The target is a DUF317 domain-containing protein from Streptomyces.

Target sequence: MTLTATTPLNAPAALPFPALGEGEWLLDCQCAGPVTDLLKNQGWDVVSDADCNVHCSSPDQRVYVGFLPESPAAGRGELWHIHVKRTNGTTAWHQSFGPDTAAQAVAGFLAALISSPSRYCTCI

Starting antibody Fv, with VH and VL each numbered sequentially: VH: QVQLVQSGAEVKKPGASVKVSCKASGYIRIVDIGHWVRQAPGQGLEWMGRIFLFFGETKYAPRLQDRVTMTRDTSTSTVYMELSSLRSEDTAVYYCARLQLDSRGDTMVWGQGTTVTVSS VL: DVVMTQSPLSLPVTLGQPASISCKSSQSVVNRLGVNMLNWFQQRPGQSPRRLIYKASNRASGVPDRFSGSGSGTDFTLKISRVEAEDVGVYYCMQDVKVPYTFGQGTRLEIK

Computed backbone of the complex, before any changes:
């Protein structure tokens, strides 16, 4: 099928997004797999506890990622927990995501963190 | 290697409370879980509860949950167990254990035990 | 509560001979990830417990290879291939899949 330009104005060659079905925009993924697979591939330690909560630690033990569906905090919108520690052991910052956030989106957040752990002013 | 040292023996009267400490030294991982297990004289082991040290989240044996409180001090890597409204049947050796989770192999270390005697 | 039932409760064994301890749970101890959450502990006279086996068959660090664990679901076995004098003590199985975590009654291993 051929797309045709119909006006003197430049028409885009294709729409930015295809038409979306019911499961698109990551609506059909409700597991920890996208995050745990990413972190394992980056050399992080990934373990489950007796309650099947998932705990991930960076190789240097400074970044923690928790998937805690069995914690009371999950009901308060804190299913995913991301904590970054300073070298002195205190929390530098943290972020949580609720159960409505798709795991692939959480994985994207973490991928960005892992790809650029230093600020621009500390380049090389 | 992680080593655990518990506080000393205690003698208490019925209705009192006891607080036992368990300090860890050596290499500590983020995923570190403190368990408490007690053993009455001549009896088997009874799990009392556990605390996830990073967040301080606890789970208790239901029959003890109204009387037991577990806390931690992350700066000293110390876990505490407090048992209130003591009865003679609470006479036991109280053990702490620390479970550190690692994908290459979990490690579990036990304290030396703390004898708590409840007598009138 | 998950009831853990050990047999035998008393196990006299001749030095150098094998020993086998059974542990049965009233419910499956398999977690949502398909892992058998069954542990074996040894308590020598006058000492704290120590973990021998976790997740049914994994030997803890520093545990001699004469100790092995097997089984799944509700039926588990601890085996000692050749009993040594230092193996005297009480052995407990324990499940950590459902709160309260529960131990078996203990099996007292003695040298004949």
């Amino acid at each position: 099928m051929t797309l045709t330009a119909t006006t003197p104005l430049n028409a885009p060659a294709a729409l930015p997004f295809p038409a979306l079905g019911e499961g698109e925009w990551l609506l059909d993924c409700q597991c920890a797999g996208p995050v745990t697979d990413l972190l394992k591939n980056q050399g992080w330690d990934v373990v489950s506890d007796a309650d099947c909560n998932v705990h991930c630690s960076s190789p240097d033990q400074r970044v923690y990622v928790g998937f805690l569906p069995e914690s009371p905090a999950a009901g308060r919108g804190e299913l995913w927990h991301i904590h970054v520690k300073r070298t002195n052991g205190t929390t530098a910052w943290h972020q949580s995501f609720g159960p409505d956030t798709a795991a692939q989106a959480v994985a994207g957040f973490l991928a960005a963190l892992i790809s650029s752990p230093s600020r621009y002013c500390t380049c090389i | 290697q992680v080593q655990l040292v518990q506080s000393g023996a205690e003698v208490k009267k019925p209705g009192a409370s006891v607080k036992v400490s368990c300090k860890a030294s050596g290499y500590i991982r983020i995923v570190d879980i403190g368990h408490w297990v007690r053993q009455a004289p001549g009896q088997g082991l009874e799990w009392m509860g556990r605390i996830f040290l990073f967040f301080g989240e606890t789970k208790y044996a239901p029959r003890l949950q109204d009387r037991v409180t577990m806390t931690r001090d992350t700066s000293t890597s110390t876990v505490y167990m407090e048992l209130s409204s003591l009865r003679s049947e609470d006479t036991a050796v109280y053990y702490c254990a620390r479970l550190q989770l690692d994908s290459r192999g979990d490690t579990m270390v036990w304290g030396q035990g703390t004898t708590v005697t409840v007598s009138s | 509560d998950v009831v853990m039932t050990q047999s035998p409760l008393s196990l006299p064994v001749t030095l150098g001979q094998p020993a086998s301890i059974s542990c049965k749970s009233s419910q499956s101890v398999v977690n949502r990830l398909g892992v058998n959450m069954l542990n074996w502990f040894q308590q020598r006279p006058g000492q704290s417990p120590r973990r021998l086996i976790y997740k049914a068959s994994n030997r803890a660090s520093g545990v001699p290879d004469r100790f092995s664990g097997s089984g799944s679901g509700t039926d588990f076995t601890l085996k000692i291939s050749r009993v040594e004098a230092e193996d005297v003590g009480v052995y407990y199985c324990m499940q950590d899949v459902k709160v309260p975590y529960t131990f078996g009654q203990g099996t007292r291993l003695e040298i004949k």

All structures and binding effects described here are inferred by computation, and none has been measured.

The first step combines serine in place of VH Arg29 with isoleucine in place of VH Phe54. The arginine forms a salt bridge with target Asp45 and rests against Gln61, while the phenylalanine lies against target Tyr64, His83 and Lys85. The complex bearing both mutations is predicted to be far looser than that of the starting design, which remains the parent sequence. The variant cannot be placed reliably on the target, so its contacts offer no explanation, and neither mutation can be blamed alone.

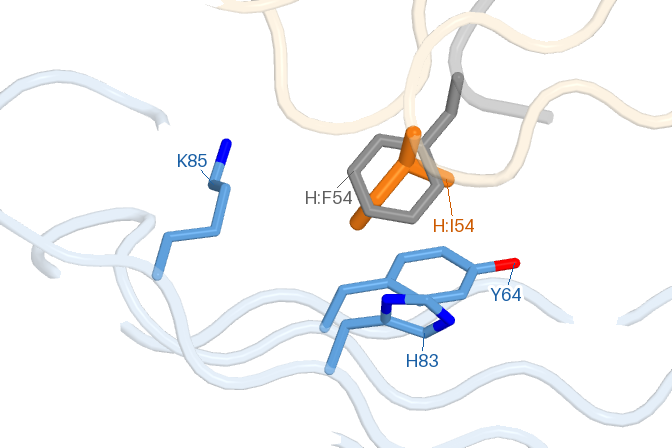
Isoleucine in place of VH Phe54 is shown near target Tyr64, His83 and Lys85, with the old side chain gray, the new one orange and target residues blue. Dashes in these pictures mark polar contacts in a single prediction; the discussion ignores those that don't recur across predictions.

The second step puts tryptophan in place of VH Phe54, at the same patch of target Tyr64, His83 and Lys85. This is predicted to render the binder neither more nor less potent, and the parent sequence stands. Tryptophan keeps all three contacts, while neighboring VH Phe55 loses target His83. The larger ring appears to fit without adding useful packing.

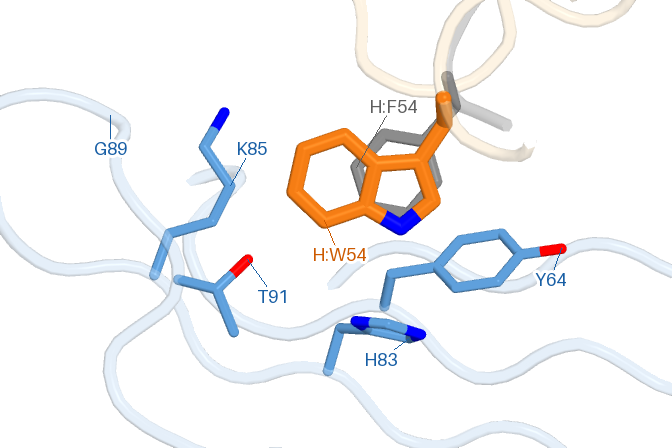
Tryptophan in place of VH Phe54 is shown with target Tyr64, His83, Lys85, Gly89 and Thr91.

The third step examines glutamate in place of VL Asp96, a CDR-L3 residue that only grazes target Ala50. Predicted binding is enhanced, and the mutation enters the parent sequence. Glutamate packs against Ala50. Since the charge is unchanged, the gain plausibly comes from the reach of one additional methylene group.

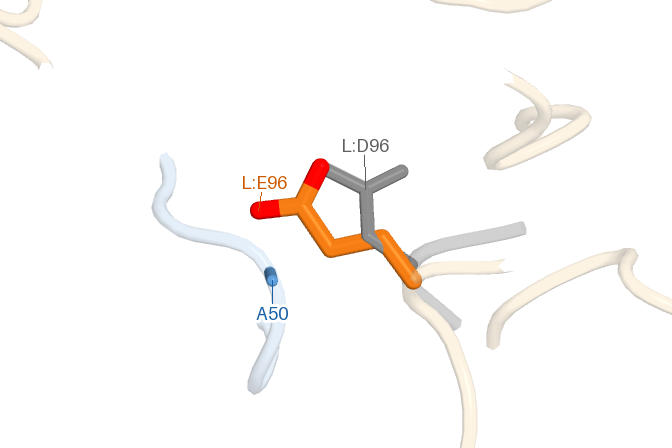
Glutamate in place of VL Asp96 is shown with target Ala50.

The fourth step introduces serine in place of both VH Asp102, which lies near the like charge of target Asp45, and VL Glu96, which rests on target Ala50. The resulting complex is expected to be looser than with the parent sequence, and neither mutation is kept. VH Ser102 only brushes target Asp45 and Val47, and VL Ser96 scarcely reaches Ala50. Lost packing may outweigh any relief of charge repulsion, although the two effects are not separated.

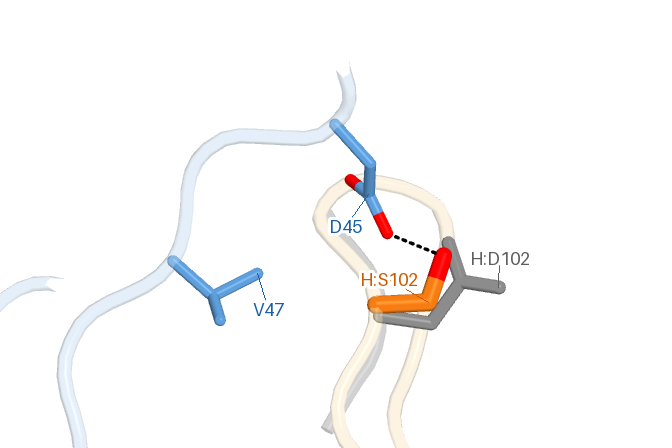
Serine in place of VH Asp102 is shown with target Asp45 and Val47.

The fifth step puts leucine in place of VH Phe55, whose ring extends from CDR-H2 to target Tyr64, Leu68, His81 and His83. The mutation renders the modelled binder more potent at binding and is carried forward. Leucine retains only His83, while VH Arg29 picks up packing against target Gln61. A smaller aliphatic side chain may let the surrounding loops settle more comfortably, even though it touches less of the target itself.

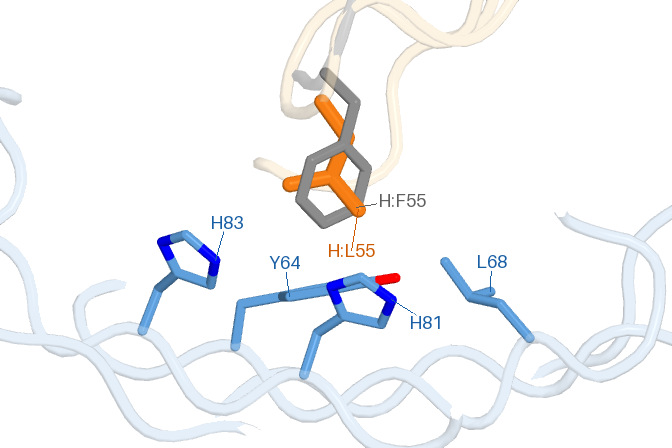
Leucine in place of VH Phe55 is shown with target Tyr64, Leu68, His81 and His83.

The sixth step examines tyrosine in place of VH Leu55, which contacts target His83. Computed binding is diminished, so leucine stays. Tyrosine recovers the contacts that phenylalanine makes with target Tyr64, Leu68, His81 and His83. Both aromatic residues thus fare worse than leucine, which suggests that a ring crowds this site and that broader contact need not mean a better fit.

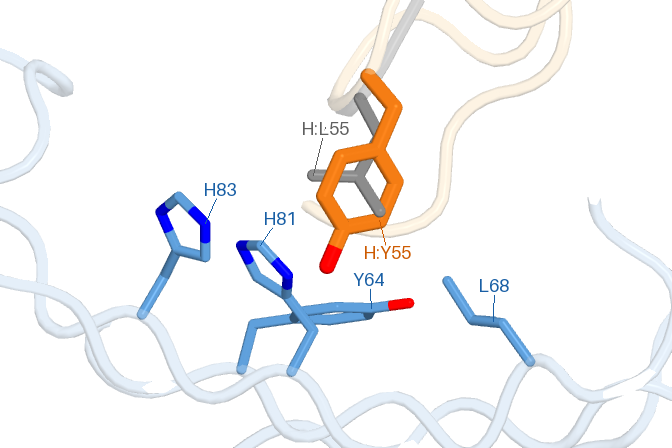
Tyrosine in place of VH Leu55 is shown with target Tyr64, Leu68, His81 and His83.

The seventh step introduces valine in place of VH Ile30, a CDR-H1 residue that packs against target Gln61, Tyr64 and Lys85 and makes a backbone hydrogen bond to Gln61. The complex is predicted to be about as tight as with the parent sequence, which is retained. Valine keeps only Tyr64, and VH Arg29 loses target Asp45 and Gln61. New contacts may compensate, since VH Glu57 meets target Ser71 and VL Tyr101 forms a hydrogen bond with target Asp51.

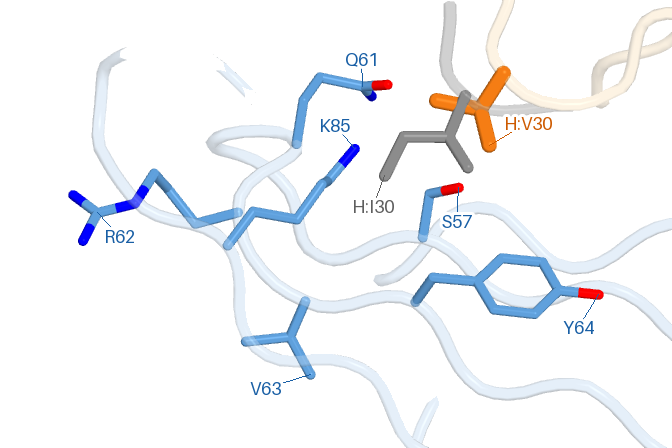
Valine in place of VH Ile30 is shown with target Ser57, Gln61, Arg62, Val63, Tyr64 and Lys85.

The eighth step puts arginine in place of VH Leu101, which lies in CDR-H3 against target Val47 and Asp49. This is predicted to render the binder far less potent, and the mutation is discarded. No dependable bound structure emerges, so any explanation is tentative. Despite the acidic target residues nearby, a long, charged side chain may be unable to replace leucine's compact nonpolar packing on Val47.

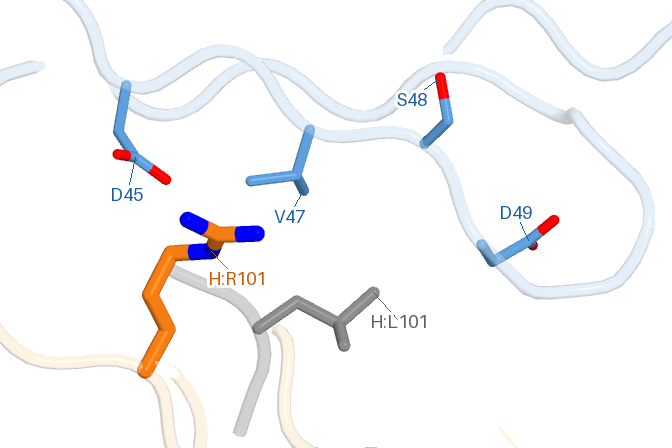
Arginine in place of VH Leu101 is overlaid on the earlier design's pose, with target Asp45, Val47, Ser48 and Asp49.

The ninth step examines lysine in place of VH Arg29, which pairs with target Asp45 and leans on Gln61. Predicted binding is essentially unaffected, and arginine stays. Lysine lacks the salt bridge and only skims Gln61, while VL Tyr101 gains a hydrogen bond to target Asp51. Either the salt bridge contributes little or the new bond offsets its loss.

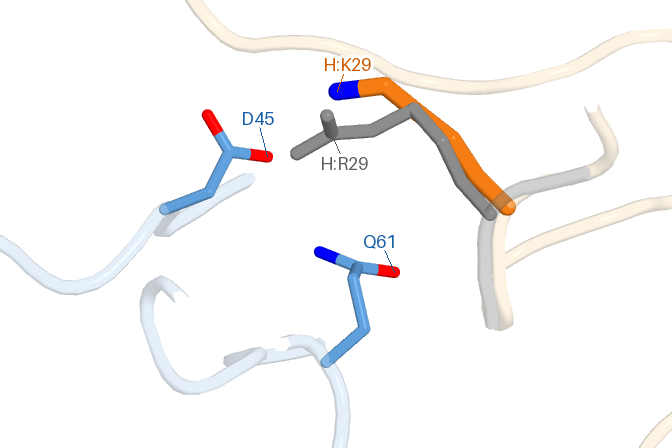
Lysine in place of VH Arg29 is shown with target Asp45 and Gln61.

The tenth step introduces valine in place of VH Phe54, the ring lying against target Tyr64, His83 and Lys85. The complex is expected to be tighter, and this variant becomes the parent sequence. Valine keeps Tyr64 and His83, and packing appears between VH Ile30 and target Ser57, VH Val31 and target Tyr64, and VH Glu57 and target Pro72. A small side chain may allow a closer approach than phenylalanine or tryptophan does. The similar isoleucine of the first step comes with a second mutation and a different parent sequence, so it does not test this interpretation.

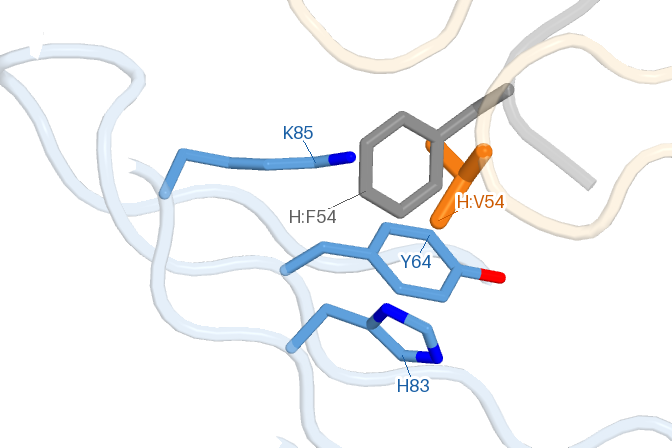
Valine in place of VH Phe54 is shown with target Tyr64, His83 and Lys85.

The eleventh step puts tyrosine in place of VL Asn31, a CDR-L1 residue that hydrogen bonds to the backbone of target Ala50 and touches Cys52. The mutation renders the modelled binder less potent and is not kept. Tyrosine packs against target Ala50 and Asp51 and hydrogen bonds to the latter, which VL Arg32 also comes to rest on. However, VH Leu101 loses target Asp49, and VL Glu96 loses Ala50. The ring probably sacrifices a well-placed backbone bond and disturbs its neighbors.

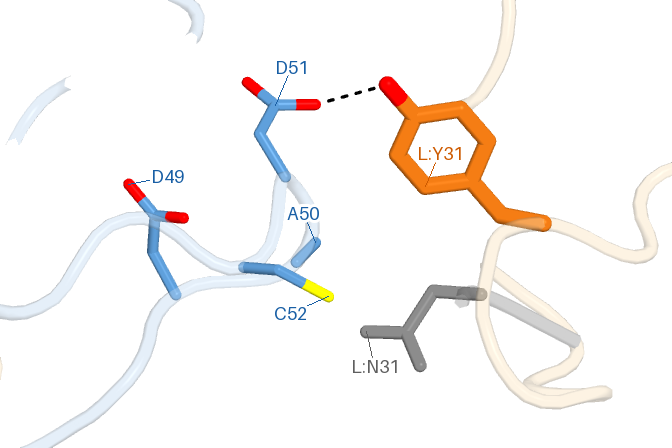
Tyrosine in place of VL Asn31 is shown with target Asp49, Ala50, Asp51 and Cys52.

The twelfth step examines tryptophan in place of both VH Ile33, which has no consistent target contact, and VL Met37, which touches target Ala50. Computed binding is enhanced, and both mutations join the parent sequence. VH Trp33 reaches target His55, and VL Trp37 covers target Asp49 and Ala50, although VL Arg32 no longer packs against target Glu70, nor VL Glu96 against Ala50. The broad indole rings may fill spare room at the interface, but their separate contributions are unknown.

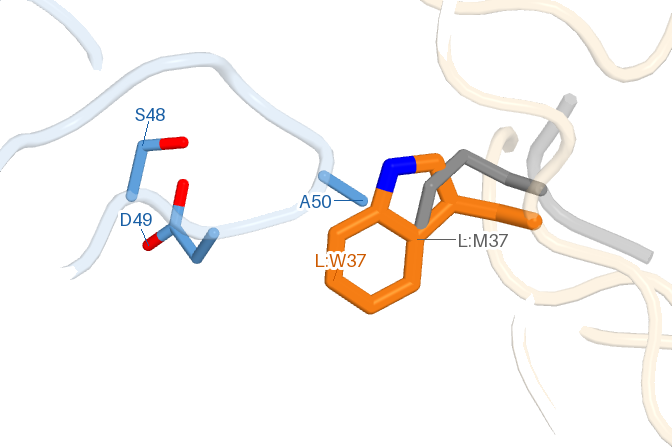
Tryptophan in place of VL Met37 is shown with target Ser48, Asp49 and Ala50.

The thirteenth step introduces phenylalanine in place of VL Leu33, which sits against target Cys52. The complex is predicted to be about as tight as with the parent sequence, so leucine remains. Phenylalanine keeps Cys52 and adds target Ser48, while VL Asn31 gains packing on target Ala50. These additions apparently bring little beyond what leucine provides.

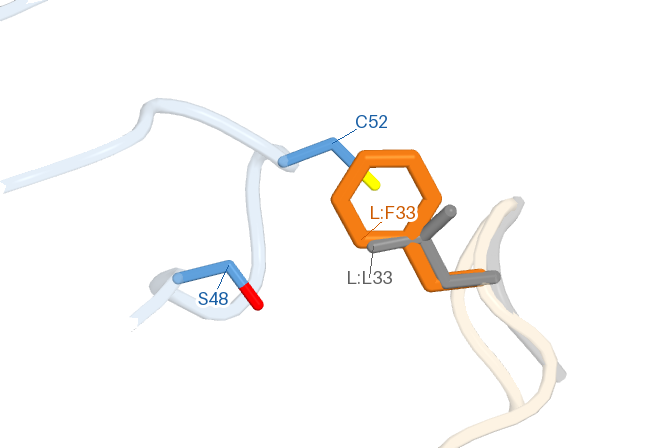
Phenylalanine in place of VL Leu33 is shown with target Ser48 and Cys52.

The fourteenth step puts tryptophan in place of VH Tyr27, which makes only glancing contact with target Gln61. This is expected to render the binder neither more nor less potent, and it is not adopted. Tryptophan finds no steady partner, consistent with a position at the margin of the interface.

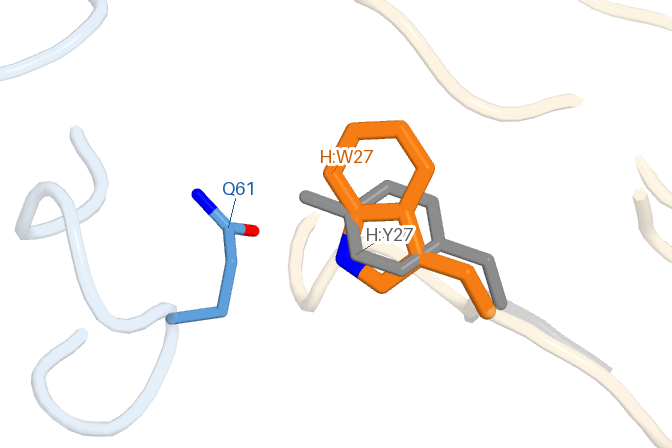
Tryptophan in place of VH Tyr27 is shown with target Gln61.

The fifteenth step examines glutamine in place of VL Val97, which lightly brushes target Ala50 and Asp51. Predicted binding is essentially unaffected, and valine stays. Glutamine is just as weakly engaged, while VH Arg50 loses its salt bridge to target Asp51 and VH Glu57 its hydrogen bond to target Ser71. The contacts do not explain why these losses carry no evident cost.

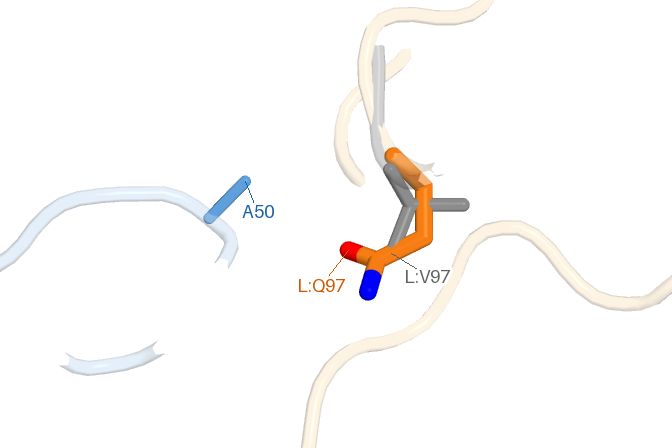
Glutamine in place of VL Val97 is shown with target Ala50.

The sixteenth step introduces tyrosine in place of the same VL Val97, at the fringe of target Ala50 and Asp51. The modelled complex is about as tight as before, and the parent sequence is unchanged. Tyrosine also hardly meets the target, and the same bonds from VH Arg50 and Glu57 disappear. With three quite different side chains performing alike, this position seems to matter little.

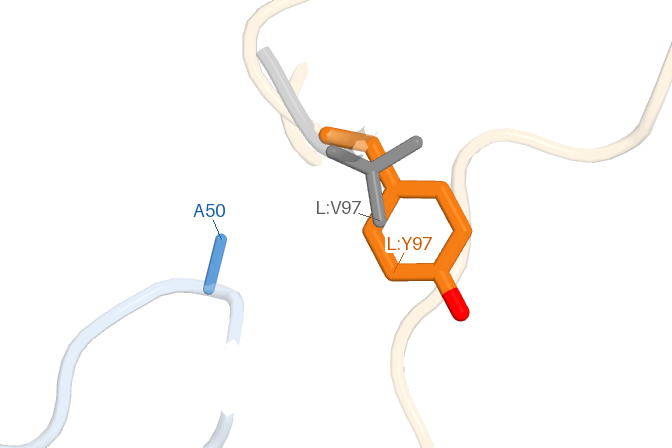
Tyrosine in place of VL Val97 is shown with target Ala50.

The seventeenth step puts arginine in place of VH Lys59, which in the parent sequence only grazes target Asp51. The mutation leaves the binder's predicted potency about the same and is not retained. Arginine makes equally slight contact, and VH Glu57 loses its hydrogen bond to target Ser71. Exchanging one loosely engaged positive charge for another probably changes little.

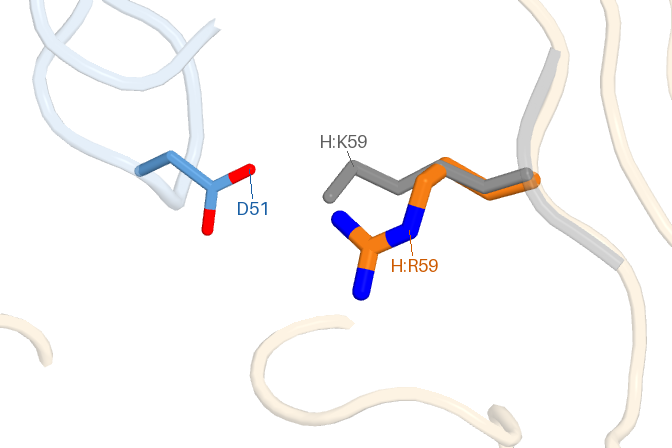
Arginine in place of VH Lys59 is shown with target Asp51.

The best design overall carries Trp33, Val54 and Leu55 in VH and Trp37 and Glu96 in VL, and it is predicted to bind far better than the starting design.

Its sequence is: VH: QVQLVQSGAEVKKPGASVKVSCKASGYIRIVDWGHWVRQAPGQGLEWMGRIFLVLGETKYAPRLQDRVTMTRDTSTSTVYMELSSLRSEDTAVYYCARLQLDSRGDTMVWGQGTTVTVSS VL: DVVMTQSPLSLPVTLGQPASISCKSSQSVVNRLGVNWLNWFQQRPGQSPRRLIYKASNRASGVPDRFSGSGSGTDFTLKISRVEAEDVGVYYCMQEVKVPYTFGQGTRLEIK

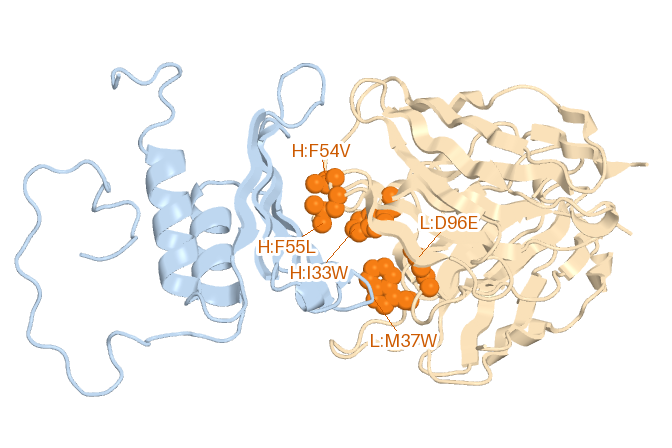
The whole final complex is shown with the target pale blue, the binder pale orange and the side chains that differ from the start as orange spheres.

In this confidently modelled interface, the predictions favor hydrophobic side chains sized to their sites along the target's strands. VH Ile30, Val31 and Phe52 gather around target Tyr64, and compact aliphatic residues are preferred to aromatic ones at VH 54 and 55, beside target His83. Leucine suits VH 101, against target Val47 and Asp49. Tryptophans are favored, at least as a pair, at VH 33 against target His55 and at VL 37 against target Asp49 and Ala50.

Polar contacts accompany this packing. The small amide of VL Asn31 bonds to the backbone of target Ala50, VH Arg50 and VL Arg32 pair with target Asp51 and Glu70 respectively, and VH Ser103 hydrogen bonds to target Asp45, although of these only Asn31 is tested by mutation. Glutamate is favored over aspartate at VL 96, even though its packing on Ala50 does not persist in the best design. The predictions argue against arginine at VH 101, phenylalanine or tyrosine at VH 55 and tyrosine at VL 31, as well as the combinations of VH Ser29 with VH Ile54 and VH Ser102 with VL Ser96. They suggest little to gain from larger side chains at VH 27, VH 59, VL 33 or VL 97.